Engineer: The site is a helical face of a TolC family protein from a Rhodospirillaceae bacterium, where acidic and basic side chains lie beside a hydrophobic patch. How does an antibody Fv cover that patch while accommodating the charges?

The target sequence is: MKLSWQSLLTARNRLDLLENAVNIATEVFISRKKLREAGKETVINVLDAENEVSNAQINYTAASYDERLSIYQLLLSMGRLNPAFLNLS

The starting Fv is: VH: EVQLVESGGGLVKPGGSLRLSCAASGYTSNIRAMHWVRQAPGKGLEWIGYIRPLLDETHYNEKFKTRFTISVDKAKNSAYLQMNSLRAEDTAVYYCTREEPGRYYFAYWGQGTLVTVSS VL: DIQMTQSPSSLSASVGDRVTITCRASEDINDFLAWYQQKPGKVPKLLIYDASNLQTGVPSRFSGTGSGTDYTLTISSLQPEDVATYFCQQYTILSYTFGQGTKLEIK

The two are predicted to dock like this:
Amino acid sequence: MKLSWQSLLTARNRLDLLENAVNIATEVFISRKKLREAGKETVINVLDAENEVSNAQINYTAASYDERLSIYQLLLSMGRLNPAFLNLS
Amino acid sequence: EVQLVESGGGLVKPGGSLRLSCAASGYTSNIRAMHWVRQAPGKGLEWIGYIRPLLDETHYNEKFKTRFTISVDKAKNSAYLQMNSLRAEDTAVYYCTREEPGRYYFAYWGQGTLVTVSS
Amino acid sequence: DIQMTQSPSSLSASVGDRVTITCRASEDINDFLAWYQQKPGKVPKLLIYDASNLQTGVPSRFSGTGSGTDYTLTISSLQPEDVATYFCQQYTILSYTFGQGTKLEIK
């Protein structure tokens, strides 16, 4: 039981860090787009920044599924998993 | 520093609708998970629901999910609470809140916006 | 949903008194409990998180104890500025419920 709660807390912490990584990558991308419009940035560097946003979003989405799985595993260990939880949208 | 500002409160008749806004700014001004919480005058706090904008994911307190909808405008860094079929018991100060990073307790609160539902 | 019941609903105490406020959960919440202070006319402020951890900037006279279903907020020596309503909140699994609040006044 306590190990399952710690796994959930760890998953929540990782989710927050990865959300922040998406936000940072997005700020870099926006900044490089503005520099490109001013002639101070290469197209390749703008595309690299866009790719980093996509990579960060993939990692964040994966972490969100890991959090959801940790929740279901905790509910299962407590004997409280039921169809209503499985239909969470 | 994180700043949250609610707006859109006011007087509305029973059965009416109202849309509240929450604008986020400050040190962590990027779009993040946002909660709505309300407090009836002289009463306790009641959680309404949340949105995770980057996942388009919402969760609601069952009490409100048929009448209230949470949405986000990422371009404006703003979240919204659409309230329909309002009743007198919905009279409250409505807060937007944000969690402490990695936790689910509310470290950041806006100033609140008052919604009054009366004939 | 997990119900949170606070006791007492209100209390009066003198400056310097030791004050305790309790919160009972309808099921085990594994220390996922926060305490908030709301002064008259102000927004809630976080005091204690994870049942016993003092938030930065909160005076050391505030403390939290408890486990399982029973939790306690203690003010070791009441000060005039502690006049407020105090709320507990559980945040275990996709559920966020508050206690009804405890109004604290100075005699």
């Amino acid at each position: 039981m306590k190990l399952s709660w710690q796994s959930l807390l760890t998953a929540r912490n990782r989710l927050d860090l990865l959300e922040n990584a998406v936000n940072i990558a997005t700020e870099v991308f926006i900044s490089r787009k503005k520099l490109r419009e001013a002639g101070k940035e290469t197209v390749i560097n703008v595309l690299d920044a866009e790719n980093e946003v996509s990579n960060a979003q993939i990692n964040y989405t994966a972490a969100s599924y890991d959090e959801r799985l940790s929740i279901y595993q905790l509910l299962l260990s407590m004997g409280r998993l039921n169809p209503a939880f499985l239909n969470l949208s | 520093e994180v700043q949250l500002v609610e707006s859109g409160g006011g007087l509305v008749k029973p059965g009416g609708s109202l849309r509240l806004s929450c604008a986020a700014s400050g040190y962590t001004s990027n779009i993040r998970a946002m909660h709505w919480v309300r407090q009836a005058p002289g009463k306790g706090l009641e959680w309404i629901g949340y949105i995770r904008p980057l996942l388009d994911e919402t969760h609601y307190n069952e009490k409100f999910k048929t009448r209230f909808t949470i949405s986000v405008d990422k371009a404006k860094n703003s979240a919204y609470l659409q309230m329909n079929s309002l009743r007198a018991e919905d009279t409250a100060v409505y807060y937007c809140t944000r969690e402490e990073p990695g936790r689910y307790y509310f470290a950041y609160w806006g100033q609140g916006t008052l919604v009054t539902v009366s004939s | 949903d997990i119900q949170m019941t606070q006791s007492p609903s209100s209390l009066s105490a003198s400056v310097g008194d030791r004050v305790t406020i309790t919160c009972r959960a309808s099921e085990d919440i594994n220390d996922f409990l926060a305490w908030y202070q709301q002064k008259p006319g102000k927004v809630p402020k976080l005091l204690i998180y994870d049942a016993s951890n003092l938030q930065t900037g909160v005076p050391s006279r505030f403390s939290g104890t408890g486990s399982g279903t029973d939790y306690t907020l203690t003010i070791s020596s009441l000060q005039p500025e502690d006049v407020a309503t105090y709320f507990c909140q559980q945040y275990t699994i996709l559920s966020y419920t508050f206690g009804q609040g405890t109004k604290l006044e100075i005699k």

Analyst: Every structure and change in binding here comes from computation, not measurement. H: and L: mark the heavy and light chains, each numbered sequentially, and unprefixed residues belong to the target.

At the start, H:Arg32 pairs with Asp16 and Glu19, H:Arg52 with Glu67, and H:Glu57 with Arg68. The light chain covers the patch formed by Trp5, Ile71, Leu74 and Leu75. Each mutant is compared with the incumbent, the best design so far.

Engineer: What does L:Ile93→Phe + L:Leu94→Thr do?

Analyst: It outperforms the start in silico and becomes the incumbent. In CDR-L3, L:Phe93 keeps Ile71 and Leu74 but loses steady contact with Trp5 and Leu75, while L:Thr94 lets go of Ile71. Elsewhere, H:Leu54 reaches Glu19 and the L:Asp28 backbone hydrogen-bonds to Arg80. An aromatic ring plausibly suits the patch, but the local contacts do not explain the gain, and neither replacement is isolated.

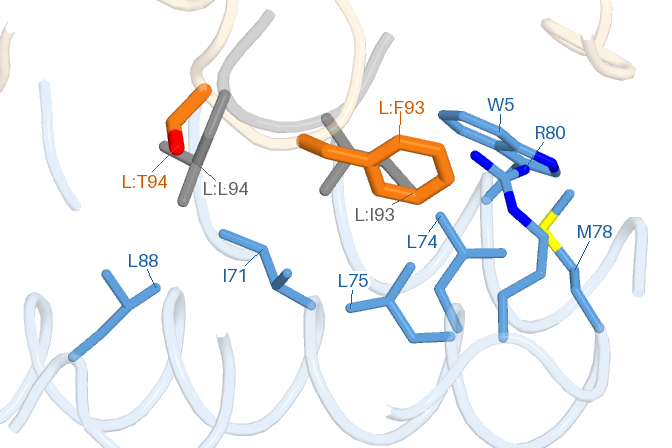
L:Ile93→Phe + L:Leu94→Thr near Trp5, Ile71, Leu74 and Leu75, with old side chains gray, new ones orange and target residues blue. In every panel, a dashed line is a polar contact in that particular model; some don't hold up in repeat predictions, and the text doesn't count them.

Engineer: And H:Leu54→Phe + H:Gly102→Ser?

Analyst: Predicted affinity is much lower. H:Leu54, in CDR-H2, lies against Glu19, Val22 and Tyr60, with a backbone hydrogen bond to Gln57, whereas the phenylalanine only grazes Tyr60. H:Ser102 hydrogen-bonds to Asp16, but the pose moves and H:Leu55 leaves Tyr60. The lost packing may outweigh the new bond.

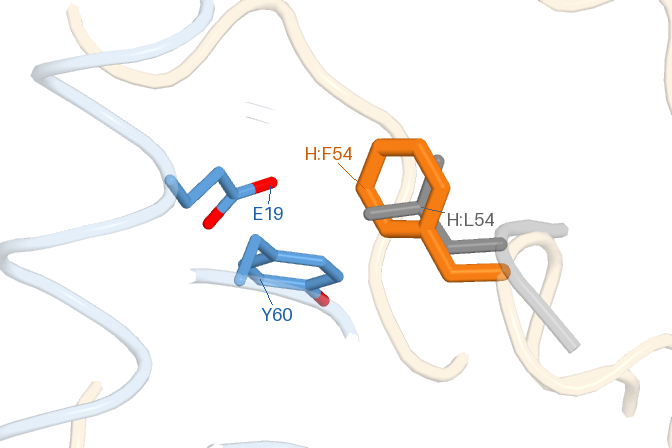
H:Leu54→Phe with Glu19 and Tyr60, the old binder superimposed on the new pose.

Engineer: How does H:Arg32→Lys + H:Gly102→Ser compare?

Analyst: Predicted affinity is essentially unchanged, so the incumbent stays. Lysine retains the positive charge in CDR-H1, the salt bridges to Asp16 and Glu19, and the hydrogen bond to Asn20. H:Ser102 bonds to Asn13, which glycine only brushes, while H:Leu54 loses Glu19. Gains and losses may cancel.

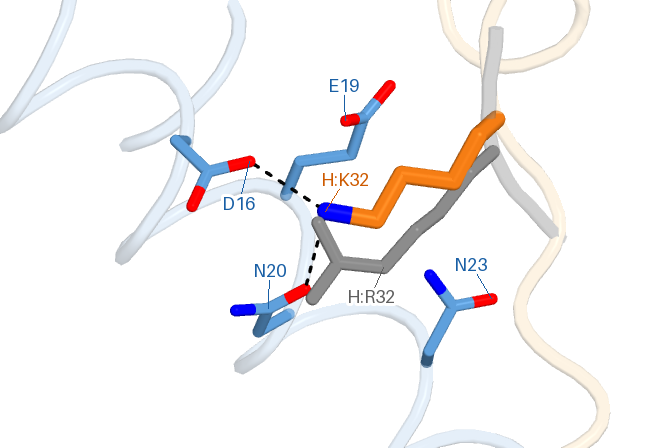
H:Arg32→Lys beside Asp16, Glu19 and Asn20.

Engineer: What about H:Glu57→Leu?

Analyst: This is a better predicted binder, and it takes over as incumbent. The salt bridge to Arg68 disappears, and leucine finds no lasting partner. The Fv resettles, losing the H:Arg52–Glu67 and H:Glu99–Arg12 pairs and the H:Leu54 contact with Glu19. In exchange, H:Tyr50 hydrogen-bonds to Arg68, the H:Ala33 backbone bonds to Glu19, and H:Asn30 meets Asn23. Exposed salt bridges often contribute little, and this one may hold a less favorable pose.

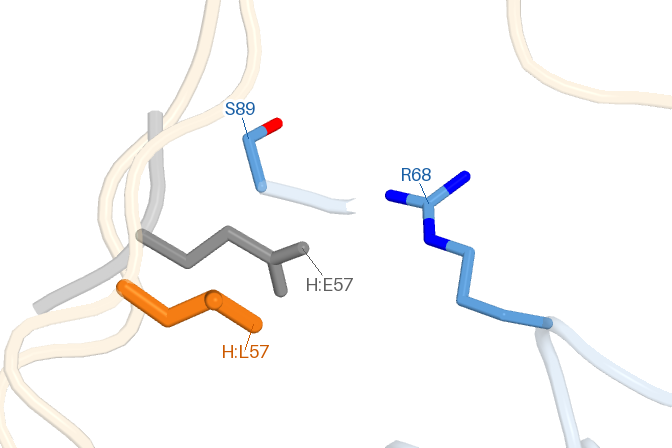
H:Glu57→Leu near Arg68.

Engineer: Where does H:Leu54→Lys + H:Gly102→Ser + H:Tyr104→Ser land?

Analyst: It underperforms badly in silico. No reliable pose emerges, so the new contacts are unknown. In the incumbent, H:Leu54 rests against Val22 and Tyr60, and H:Tyr104 lies along Arg12 and hydrogen-bonds to Glu67. Putting charge beside nonpolar surface and removing a ring could each be costly, but their effects cannot be separated.

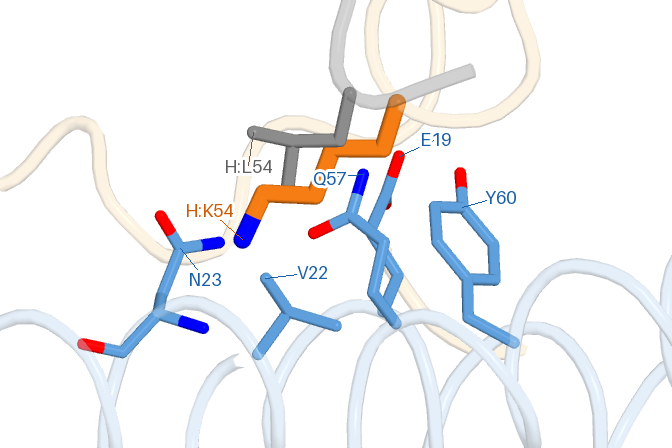
H:Leu54→Lys near Val22, Gln57 and Tyr60, the mutant overlaid on the earlier pose.

Engineer: What comes of H:Ala33→Pro + H:Leu54→Phe + H:Leu57→Glu?

Analyst: A far poorer predicted binder. Proline has no backbone NH to donate, and the bond from H:Ala33 to Glu19 vanishes. H:Phe54 touches Gln57 but gives up Val22 and Tyr60. H:Glu57 pairs with Arg68 again, and H:Arg52 with Glu67, in a shifted pose where H:Asn30 and H:Ile31 lose Asn23. Any of the replacements could contribute.

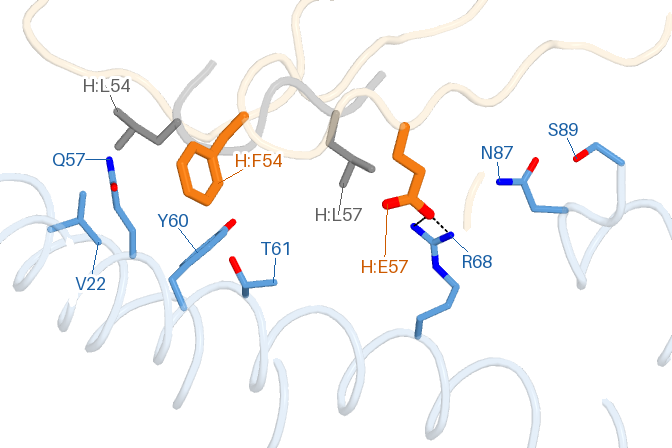
H:Leu54→Phe + H:Leu57→Glu with Val22, Gln57, Tyr60 and Arg68.

Engineer: Take H:Gly102→Ser + H:Arg103→Gln, both in CDR-H3.

Analyst: Predicted affinity drops sharply. H:Arg103 hydrogen-bonds to Asn13, whereas the shorter, neutral glutamine holds nothing steadily. H:Ser102 picks up Asn13 and bonds to Asp16 through its backbone, but the pose changes, breaking the hydrogen bonds from H:Ile31 to Asn23, H:Ala33 to Glu19 and H:Tyr50 to Arg68. Local gains apparently cannot repay those wider losses.

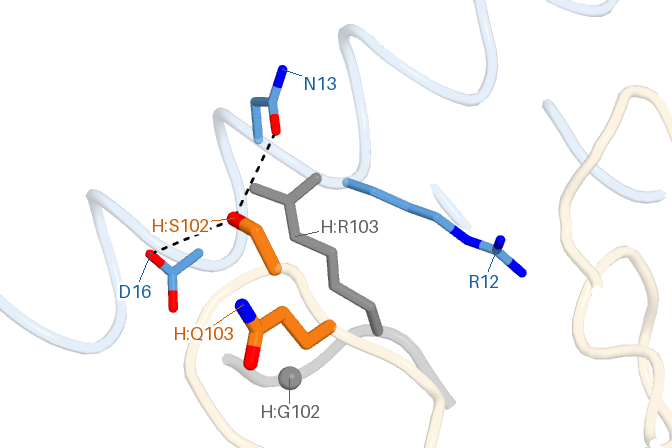
H:Gly102→Ser + H:Arg103→Gln near Arg12, Asn13 and Asp16, the old binder superimposed on the new pose.

Engineer: What does H:Arg32→Lys do by itself?

Analyst: It is a much poorer predicted binder. Lysine bridges Asp16 and Glu19 and bonds to Asn20, but lacks arginine's packing against Glu19. H:Asn30 also loses Asn23, H:Ala33 loses Glu19, and H:His59 loses Arg68. The flat guanidinium group may help seat the loop in this pose. The earlier, neutral lysine mutant includes H:Ser102 and H:Glu57, so tolerance seems to depend on context.

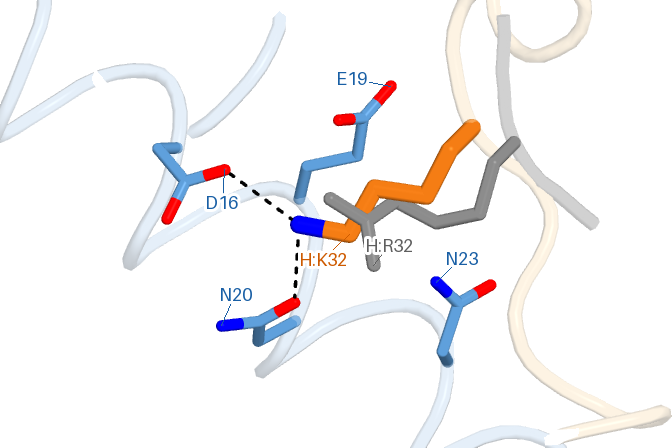
H:Arg32→Lys with Asp16, Glu19, Asn20 and Asn23.

Engineer: And H:Arg52→Val?

Analyst: In silico, it underperforms by a wide margin, with no dependable placement on the target. In the incumbent, H:Arg52 forms a salt bridge with Glu19. Valine has neither the reach nor the charge for that, which suggests this pairing helps anchor the heavy chain.

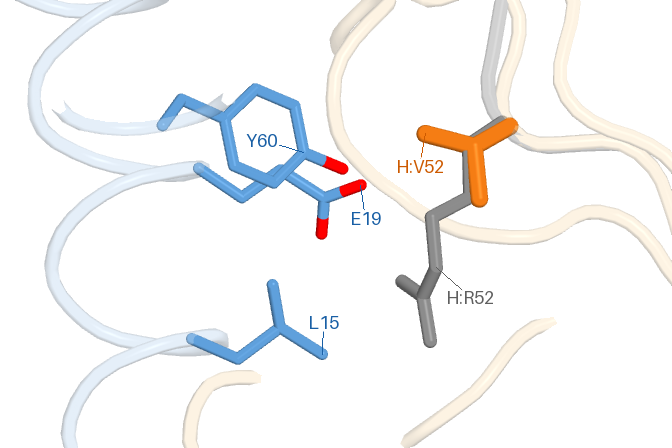
H:Arg52→Val near Leu15, Glu19 and Tyr60, the mutant overlaid on the earlier pose.

Engineer: How does H:Ile31→Tyr + L:Thr92→Tyr fare?

Analyst: Predicted affinity is far lower, and the complex is too uncertain to describe. The original residues sit close to the target: H:Ile31 bonds through its backbone to Asn23, and L:Thr92 does so to Arg12 while touching Trp5. A bulky ring at either position might prevent that approach.

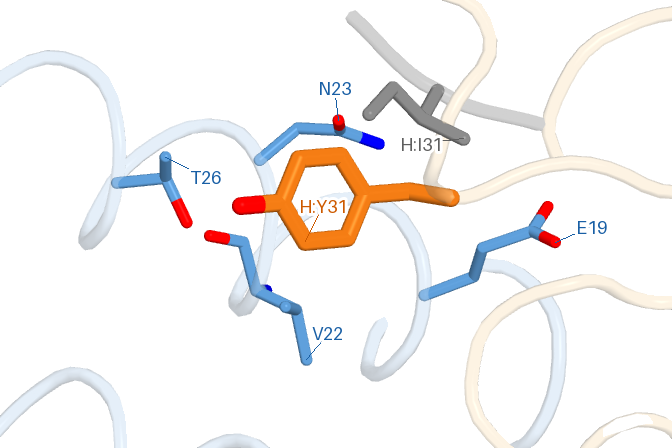
H:Ile31→Tyr near Glu19, Val22, Asn23 and Thr26, the mutant overlaid on the earlier pose.

Engineer: What happens with H:Asn30→Met + L:Asn30→Leu?

Analyst: The mutant underperforms heavily in silico. H:Met30 keeps the contact with Asn23, while L:Leu30, in CDR-L1, trades Trp5 for Leu74 and Met78. The light chain gains contacts with Arg80, but H:Ala33 loses Glu19, and H:Tyr50 and H:His59 lose Arg68. The added hydrophobic contact may come at the expense of the heavy chain's fit.

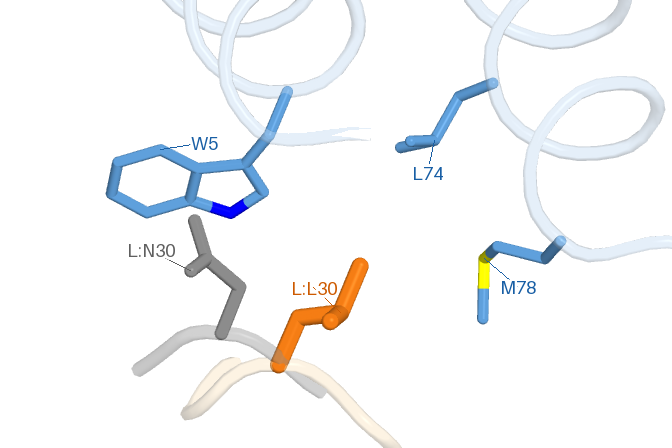
L:Asn30→Leu with Trp5, Leu74 and Met78.

Engineer: What is the result of H:Leu57→Arg + H:Pro101→Arg?

Analyst: Predicted affinity is higher, making this the new incumbent. The contacts offer little explanation. H:Arg57 sits near the like-charged Arg68, and H:Arg101 only skims Arg12, Asn13 and Asp16, where proline rests against Asp16. L:Phe93 does gain Met78. Positive charge near Asp16 or a freer CDR-H3 backbone could help, but neither replacement can claim the credit alone.

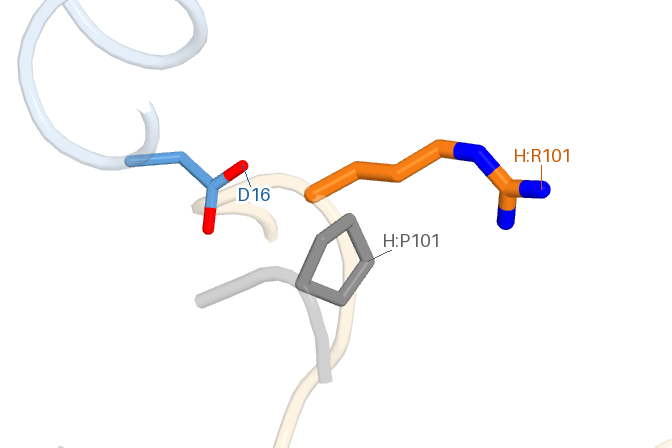
H:Pro101→Arg beside Asp16.

Engineer: Then what about H:Arg57→Glu?

Analyst: It is a markedly poorer predicted binder. Glutamate restores the salt bridge with Arg68, but the Fv shifts, bringing H:Arg52 to Glu67 and close to the like-charged Arg12. L:Asn30 loses Trp5, L:Phe32 loses Leu8, and L:Tyr91 loses its backbone bond to Arg12. As with the other comparisons at this position, glutamate appears to buy a local ion pair at the cost of the overall pose.

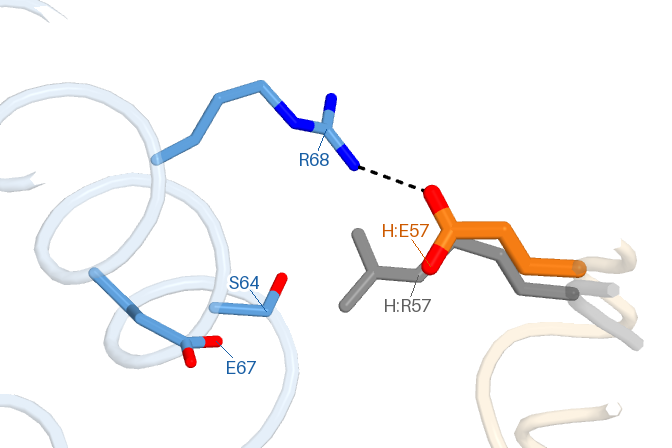
H:Arg57→Glu with Ser64, Glu67 and Arg68.

Engineer: How about L:Asp28→Leu + L:Phe93→Pro?

Analyst: This one underperforms in silico. By now L:Phe93 spans Trp5, Ile71, Leu74, Leu75 and Met78, and its backbone bonds to Arg12. Proline reaches only Leu8, Ile71 and Leu74, and that bond goes. L:Leu28 gains a backbone bond to Arg80 where aspartate merely brushes Trp5, but H:Arg103 loses Asn13. Thinner coverage of the patch is a plausible cause, though it is not isolated.

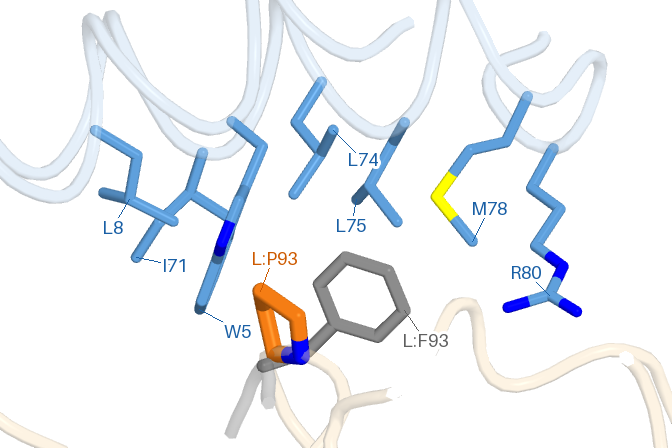
L:Phe93→Pro among Trp5, Leu8, Ile71, Leu74, Leu75 and Met78.

Engineer: What does H:Ser29→Tyr + H:Leu54→Phe + L:Asp28→Tyr give?

Analyst: A better predicted binder, which replaces the incumbent. H:Tyr29 reaches Thr26, where serine has no steady partner, and L:Tyr28 settles against Trp5. H:Phe54 lies against Gln57 and Tyr60, giving up Val22 and the backbone bond to Gln57. H:Thr28 also meets Ile30, and H:Asn30 hydrogen-bonds to Asn23. The tyrosines probably extend the interface at its edges. H:Phe54 also appears in mutants that do badly, so it may simply be tolerated here.

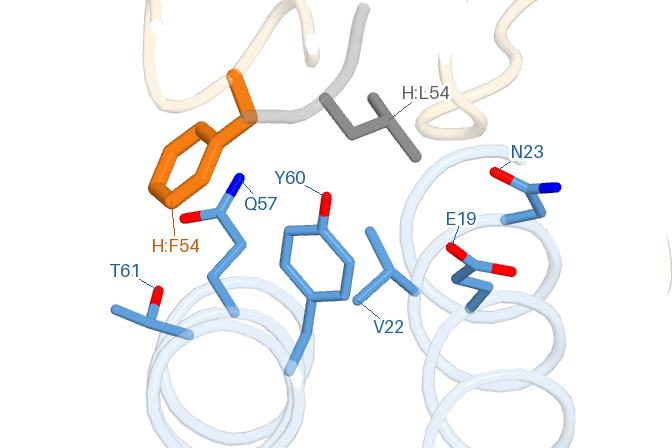
H:Leu54→Phe with Val22, Gln57 and Tyr60.

Engineer: And H:Ile31→Phe?

Analyst: Predicted affinity is lower. Isoleucine fits against Glu19, Val22 and Tyr60, with its backbone bonded to Asn23. Phenylalanine keeps the packing with Val22 alone, and its backbone bonds to Tyr60 instead. H:Arg57 also loses its hold on Ser64. Together with the earlier tyrosine mutant, this suggests the space suits a compact branched side chain better than a ring.

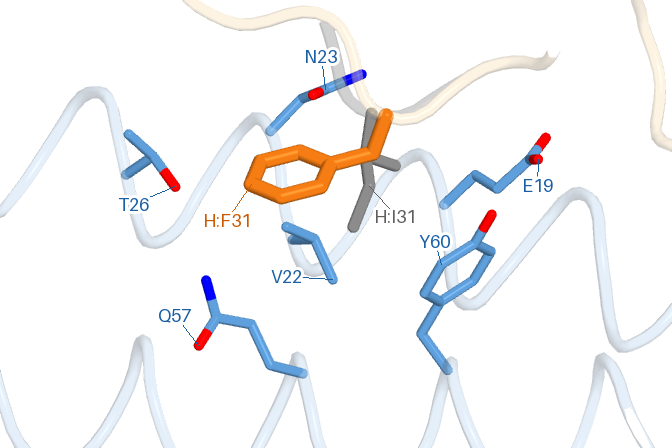
H:Ile31→Phe near Glu19, Val22, Asn23 and Tyr60.

Engineer: What follows from H:Arg32→Phe + H:Tyr104→Asn?

Analyst: Much lower predicted affinity. H:Phe32 still touches Glu19, but cannot reproduce the salt bridges to Asp16 and Glu19 or the bond to Asn20. H:Asn104 has no lasting contact, whereas tyrosine lies along Arg12 and hydrogen-bonds to Glu67 and Arg68. CDR-H1 also loses Asn23, Thr26 and Ile30. Both replacements remove well-matched chemistry, and either could be responsible.

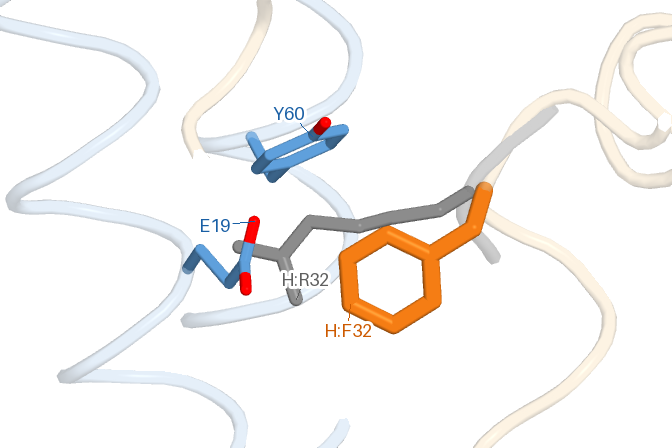
H:Arg32→Phe with Glu19 and Tyr60, the old binder superimposed on the new pose.

Engineer: Which design comes out best overall?

Analyst: The one carrying H:Ser29→Tyr + H:Leu54→Phe + H:Glu57→Arg + H:Pro101→Arg + L:Asp28→Tyr + L:Ile93→Phe + L:Leu94→Thr. It is a far better predicted binder than the start, with a confidently modelled interface.

Its sequence is: VH: EVQLVESGGGLVKPGGSLRLSCAASGYTYNIRAMHWVRQAPGKGLEWIGYIRPFLDRTHYNEKFKTRFTISVDKAKNSAYLQMNSLRAEDTAVYYCTREERGRYYFAYWGQGTLVTVSS VL: DIQMTQSPSSLSASVGDRVTITCRASEYINDFLAWYQQKPGKVPKLLIYDASNLQTGVPSRFSGTGSGTDYTLTISSLQPEDVATYFCQQYTFTSYTFGQGTKLEIK

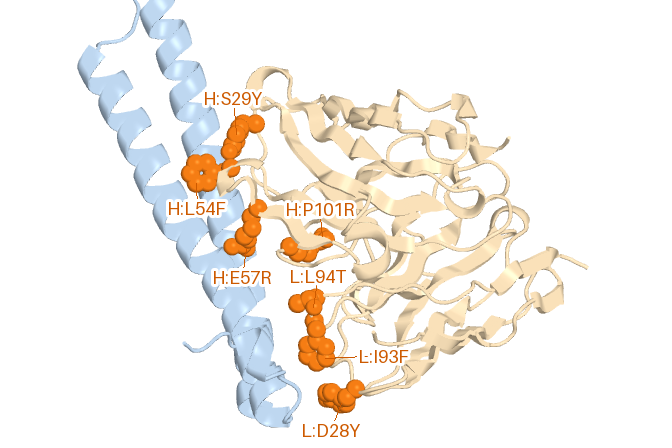
The final complex, with the target pale blue, the binder pale orange and side chains that differ from the start as orange spheres.

Engineer: So what does this target want from a binder?

Analyst: The predictions favor positive charge facing Asp16 and Glu19, supplied by H:Arg32 and H:Arg52. They favor a compact hydrophobic residue at H:31, against Val22 and Tyr60, with nonpolar neighbors at H:54 and H:55. In CDR-H3, the better designs keep H:Arg103 for Asn13 and H:Tyr104 for Arg12, Glu67 and Arg68.

Aromatics appear to suit the patch around Trp5, with L:Phe93 across it and L:Tyr28 and L:Phe32 alongside, while the CDR-L3 backbone bonds to Arg12. H:Tyr29 extends the opposite edge to Thr26. Several of these preferences rest on combined replacements, so they are less certain individually.

The predictions argue against glutamate at H:57, rings at H:31, removing the charge at H:52, and assuming lysine can stand in for H:Arg32. Above all, they favor preserving the fit of both chains over adding a local contact that disturbs it.